The site on bacterial arsenate reductase posed a mixed chemical problem: exposed isoleucines lay close to an aspartate, several lysines and arginines, and polar loops. A nanobody had to cover the nonpolar surface without leaving the neighbouring charges and hydrogen-bonding groups unpartnered. All structures and binding effects described here were computed and would need testing by experiment.

Target sequence: MKLYGIPNCNTVKKARTWLTKNHIDIPFHDFKKQGVSEELLKAWLKQVNWEKLVNRQGTTWRQLPDEAKAAVCDESSAIRLMLEKSSVIKRPVLEMDGKIILGFDEAIYQTLFRTK

Starting nanobody: EVQLVESGGGVVQPGGSLRLSCAASGFTLSSYNMYWYRQAAGIERELIAAILISGLEVYVDSVKGRFTISRDNSENTMYLQMNSLRAEDTGLYYCARDDTGLFDVGPSTPKDRSWGQGTLVTVSS

Backbone model:
């Protein structure tokens, strides 16, 4: 199991705090410090469409020029964007048994980790 | 406009089965984490099952092995097949869409969801 994200993001902080509070110790991958590989993104994109992985509601996406937004139109172009600007990737990403869970939902985490 | 309409509830004997439906309109169901919640009298709504964007199915222990969540993307409808029903399964069943799971805003909570009106399931002998 592994948690991916940007540590300063409020949702990532809440997920990590919840894990620590529940005595769950799993590795954390910092997108900014450790980077993001094409191989990782391709593995995730076998499970979810690129449109679900790219955060088009966030500031990084909204600040892109219109022509740059238009250029992101398929998996390949989305991968290039996510490699260049990792802050467009939805976070946190929890990887568990080869499956990914996007975002933080306390009820889902409680069920996945069988906590109270 | 986002709408969720539950159906399929009713009265059933212990050991019986029901299939609940959640018809979604105003959005594509497979683009969101989707949930079934149950509310028994005097209790807050509780998560019982979810189907995530990735297709991962999540069940609480009390229903695991008895309930099956599924979706039909061509009908934009989610289902809950409930088998081996027990008296403690009695309650109001809601489907919900996670409105926060695709944003970089705070953690998802029941208050941050779109809810249906609920469908009543009564298990009585």
């Amino acid at each position: 199991m592994k948690l991916y994200g940007i540590p300063n993001c409020n949702t990532v902080k809440k997920a990590r705090t919840w894990l620590t509070k529940n005595h769950i110790d799993i590795p954390f991958h910092d997108f900014k410090k450790q980077g993001v590989s094409e191989e990782l993104l391709k593995a995730w994109l076998k499970q979810v469409n690129w449109e679900k992985l790219v955060n088009r509601q966030g500031t990084t996406w909204r600040q892109l020029p219109d022509e740059a937004k238009a250029a992101v139109c398929d998996e390949s172009s989305a991968i290039r964007l996510m490699l260049e600007k990792s802050s467009v990737i939805k976070r946190p990403v929890l990887e568990m048994d080869g499956k990914i869970i996007l975002g933080f939902d306390e009820a889902i985490y409680q069920t996945l980790f069988r906590t109270k | 406009e986002v709408q969720l309409v539950e159906s399929g509830g009713g009265v059933v004997q212990p050991g019986g089965s029901l299939r609940l439906s959640c018809a979604a309109s105003g959005f594509t169901l497979s683009s969101y984490n989707m949930y079934w919640y149950r509310q028994a009298a005097g209790i807050e709504r509780e998560l019982i099952a979810a189907i995530l964007i990735s297709g991962l199915e999540v069940y609480v222990d009390s229903v695991k092995g008895r309930f099956t969540i599924s979706r039909d993307n061509s009908e934009n409808t989610m289902y809950l097949q409930m088998n081996s029903l027990r008296a403690e399964d009695t309650g109001l069943y809601y489907c919900a869409r996670d409105d926060t799971g695709l944003f970089d805003v705070g953690p998802s909570t029941p208050k941050d969801r779109s809810w249906g009106q609920g469908t009543l399931v009564t298990v009585s002998s």

Residues were numbered sequentially along each chain, not by an antibody scheme. Each mutant was made from, and compared with, the baseline, meaning the best nanobody up to that point.

The first mutant had leucine in place of Ser31, a CDR1 residue that grazed target Lys52. It ranked worse and was dropped. No reliable pose emerged, and so light an original contact did not explain the loss.

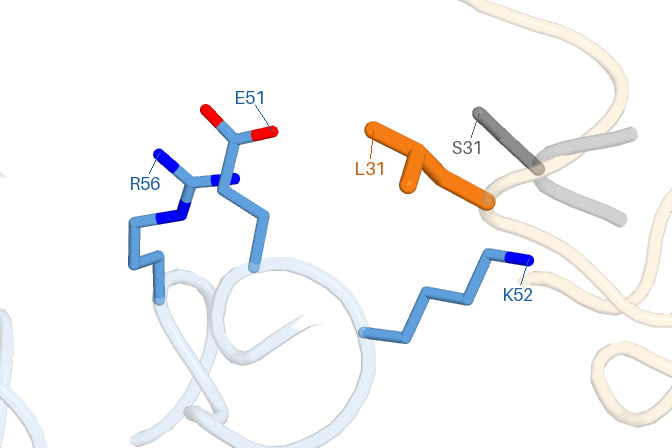
Leucine (orange) in place of Ser31 (gray), with target Glu51, Lys52 and Arg56 (blue). Each close-up shows one of several predicted models, with close polar atoms joined by dashes; the description keeps to bonds found in a majority of the models.

In CDR2, aspartate was tried in place of Leu56, which rested on target Ile101. Predicted affinity decreased sharply, and leucine stayed. The complex could not be modelled confidently, but a carboxylate would probably lose water beside isoleucine while gaining no partner.

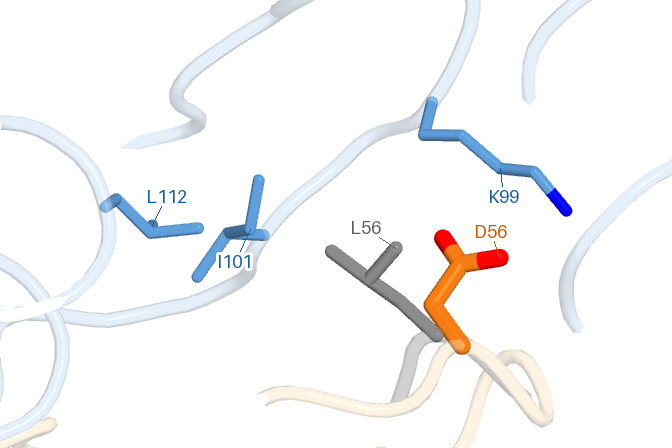
Aspartate in place of Leu56, with target Lys99, Ile101 and Leu112.

Glutamine in place of Asp104 altered a CDR3 residue that lay loosely against target Thr11, Asn55 and Arg91. This mutant scored above the baseline and replaced it. The glutamine only brushed target Gln57. Elsewhere, binder Ser54 gained a backbone hydrogen bond to target Lys99 and binder Lys64 met target Arg114, while binder Phe103 eased off target Gln57. The gain may have reflected this wider adjustment more than the glutamine's own contacts.

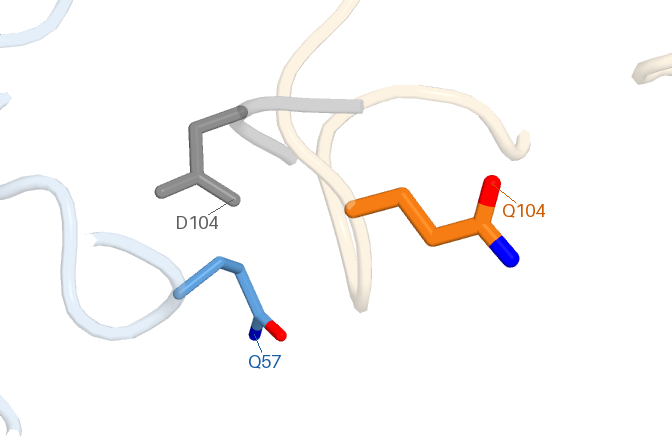
Glutamine in place of Asp104, with target Gln57.

A CDR2 double mutant carried methionine in place of Ser54 and phenylalanine in place of Leu56. The serine had touched target Gln47 and hydrogen-bonded with target Lys99 and Ile100, while the leucine had covered target Lys99 and Ile101. The calculation strongly disfavored the pair, which was discarded without a dependable pose. Either larger side chain could have crowded the target strand.

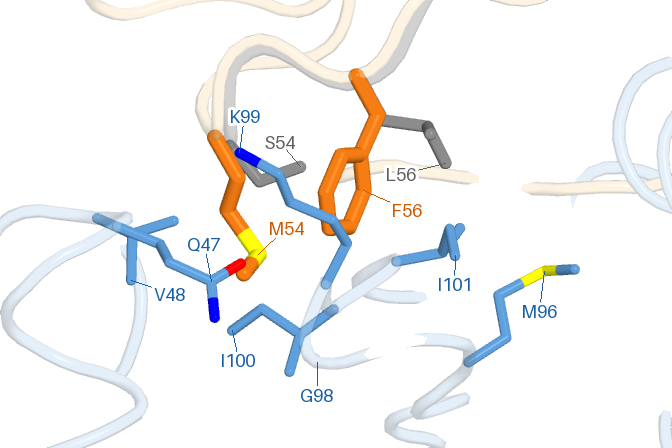
Methionine and phenylalanine in place of Ser54 and Leu56, with target Gln47, Lys99, Ile100 and Ile101.

Next came phenylalanine in place of Leu52, the CDR2 residue lying across target Ile101 and Ile108. It scored far below the baseline, so leucine was retained. No convincing complex was predicted. Both side chains are hydrophobic, which suggested that the rigid ring's size or shape was at fault.

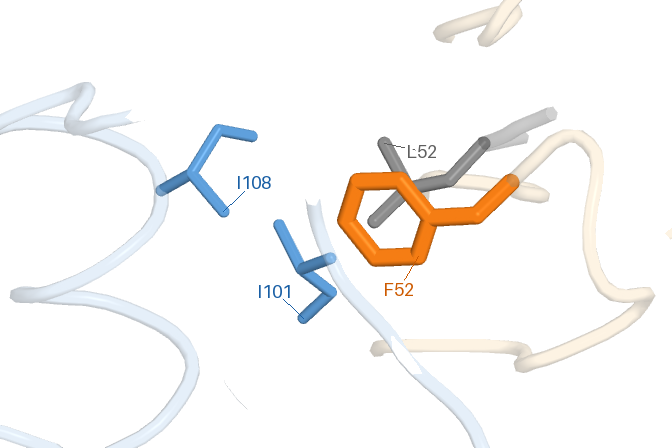
Phenylalanine in place of Leu52, with target Ile101 and Ile108.

Histidine was then placed at two sites: in place of Ser54, which bonded to the target strand at Lys99 and Ile100, and in place of CDR3 Val105, which skimmed target Thr11 and Asn55. The mutant ranked far worse and was set aside. Its pose was uncertain; bulk at position 54 was again a plausible cause, though neither swap was isolated.

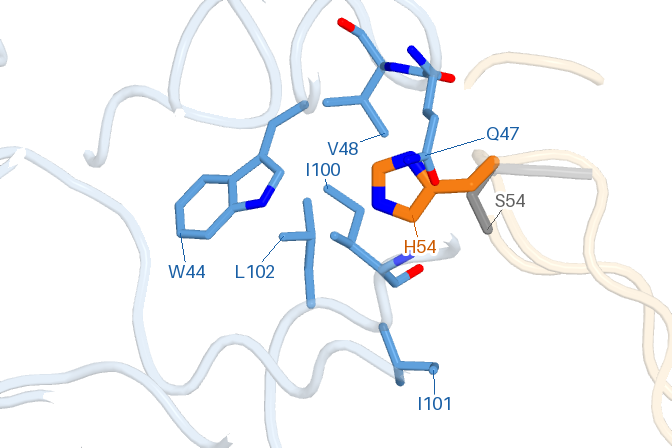
Histidine in place of Ser54, with target Gln47, Val48 and Ile100.

Another mutant put aspartate in place of both Ile53, which sat against target Val48 and Lys52 from CDR2, and Phe103, which just reached target Gln57 from CDR3. These swaps were predicted to diminish binding greatly and were not kept. No trustworthy pose resulted. Losing the isoleucine's nonpolar contact seemed a likely cost, but either new charge might have contributed.

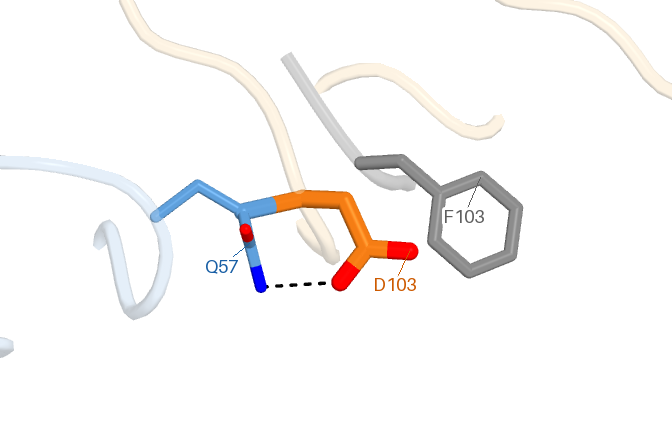
Aspartate in place of Phe103, with target Gln57.

Methionine in place of Ser108 changed a CDR3 residue that hydrogen-bonded to target Asp105 and paired backbone to backbone with target Phe104. Predicted affinity decreased steeply, leaving the baseline unchanged. The binder could not be placed with confidence. Methionine lacks the hydroxyl, and its length may have forced the backbones apart.

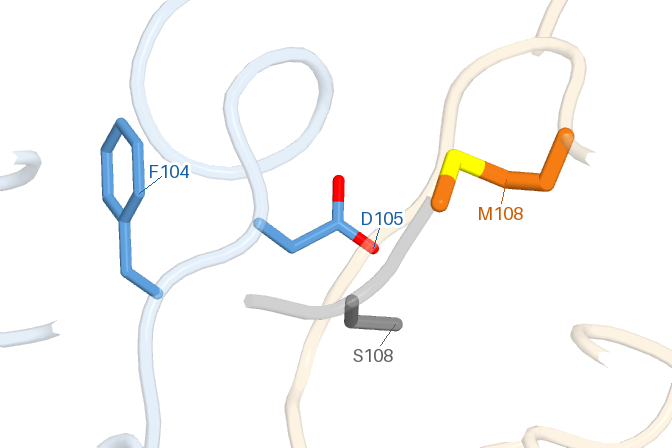
Methionine in place of Ser108, with target Phe104 and Asp105.

Also in CDR3, histidine in place of Leu102 was combined with asparagine in place of Gly106. The leucine's backbone had bonded to target Gln57, and the glycine had lightly touched target Thr11. The combination scored far below the baseline and was rejected. Without a reliable structure, lost hydrophobicity and lost glycine flexibility both remained possible explanations.

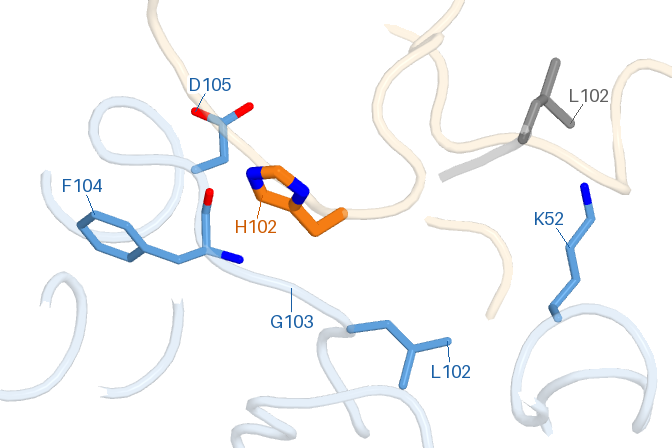
Histidine in place of binder Leu102, with target Lys52, Leu102 and Phe104.

Serine in place of Val105 revisited the binder's marginal contact with target Thr11 and Asn55. The calculation favored this swap, and it joined Gln104 in the baseline. Serine made only slight contact with target Thr11, so the contacts offered little explanation, although a small polar group may have suited these polar surroundings.

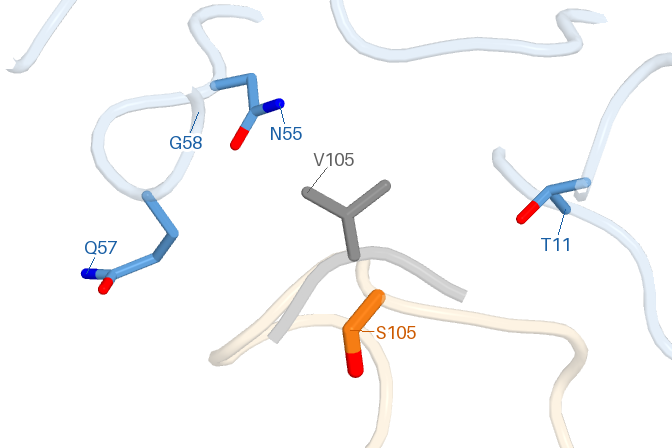
Serine in place of Val105, with target Thr11, Asn55 and Gln57.

The next mutant had serine in place of Gln104, which by then hydrogen-bonded to target Asn55 and leaned on target Lys90. It ranked about level with the baseline, and glutamine remained. The serine merely grazed target Gln57, and binder Ser54 and Pro107 lost their packing against target Ile100 and Phe104, respectively. The glutamine's contacts apparently added little overall.

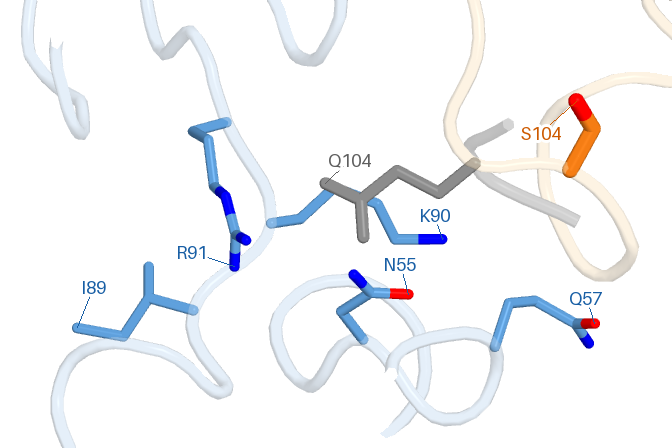
Serine in place of Gln104, with target Asn55, Gln57, Lys90 and Arg91.

Glycine in place of Leu52 altered the CDR2 contact with target Ile101. The swap was predicted to diminish binding severely and was abandoned. No dependable pose was found, but glycine presumably left a gap. Together with the phenylalanine result, this pointed to a space sized for leucine.

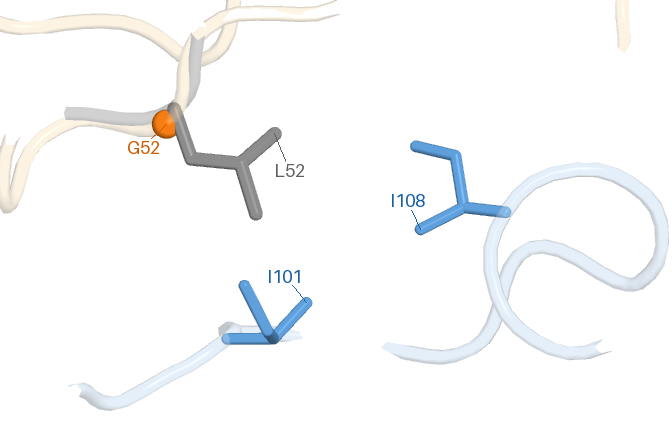
Glycine in place of Leu52, with target Ile101 and Ile108.

In CDR1, alanine went in place of Tyr35, which hydrogen-bonded to target Asp105 and lay against target Ile108. This mutant ranked far worse, and tyrosine stayed. The pose was unresolved, but a methyl group could probably replace neither the hydroxyl's bond nor the ring's packing.

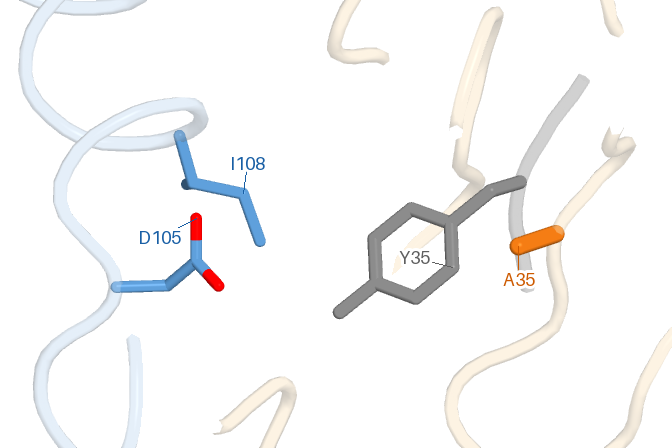
Alanine in place of Tyr35, with target Asp105 and Ile108.

Threonine in place of Ser54 was paired with asparagine in place of Phe103. The serine had contacted target Gln47, Lys99 and Ile100, and the phenylalanine had brushed target Gln57. Predicted affinity increased, and both swaps were carried forward. Threonine rested on target Gln47 without the serine's hydrogen bonds, while asparagine lay loosely near target Asn55, Gln57 and Lys90. These contacts did not account for the gain, and neither swap could be credited alone.

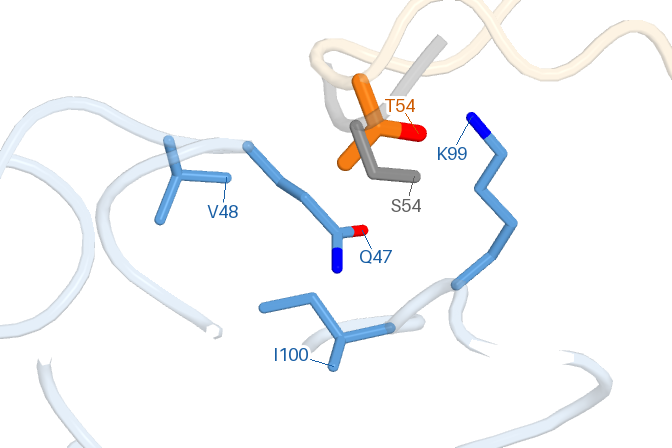
Threonine in place of Ser54, with target Gln47, Val48, Lys99 and Ile100.

Aspartate in place of Gln104, which now lay against target Arg91, returned that position to its starting residue. The mutant scored above the baseline and was adopted. Aspartate formed a salt bridge with target Arg91, a hydrogen bond to target Asn55 and a backbone hydrogen bond to target Thr11. Because the opposite swap had been favored earlier, the intervening changes, perhaps those at neighbouring positions 103 and 105, seemed to have let the carboxylate reach its partners.

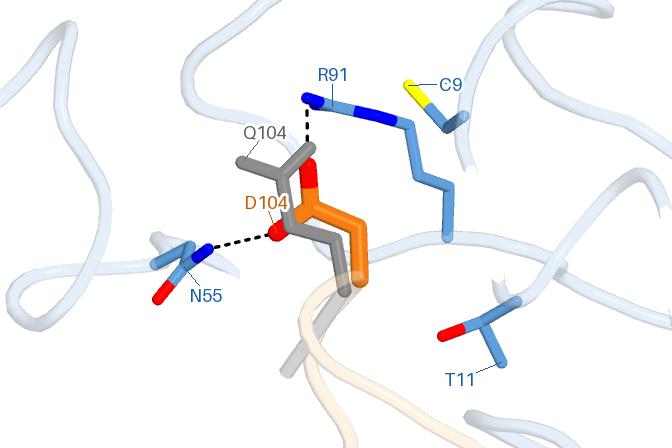
Aspartate in place of Gln104, with target Cys9, Thr11, Asn55 and Arg91.

This last mutant was the best overall. It ranked far better than the start, had a confidently predicted interface, and differed from the start only by Thr54, Asn103 and Ser105.

Final nanobody: EVQLVESGGGVVQPGGSLRLSCAASGFTLSSYNMYWYRQAAGIERELIAAILITGLEVYVDSVKGRFTISRDNSENTMYLQMNSLRAEDTGLYYCARDDTGLNDSGPSTPKDRSWGQGTLVTVSS

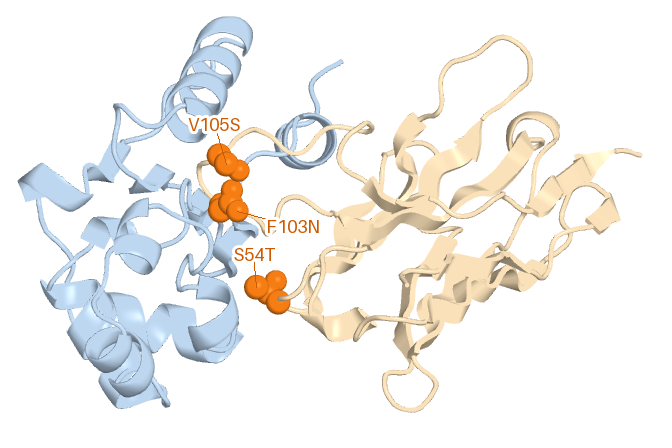
The final complex, with the target pale blue, the binder pale orange and side chains that differ from the start as orange spheres.

Overall, the predictions favored aliphatic CDR2 side chains on the nonpolar surface: binder Leu52 and Leu56 on target Ile101, and binder Ile53 on target Val48 and Lys52. Around target Asp105, they favored binder Tyr35 as a hydrogen-bond donor and a compact Ser108 paired with the adjacent target backbone, alongside a salt bridge from binder Arg113, which was never varied. Aspartate at binder position 104 suited target Arg91 once flanked by small polar residues, and serine or threonine suited position 54. The calculations argued against enlarging or removing the side chain at 52, placing aspartate at 56, truncating Tyr35, or putting leucine at 31 or methionine at 108. With less certainty, since these swaps came in pairs, they also disfavored bulk at 54, aspartate at 53 and 103, and replacing binder Leu102 and Gly106 together.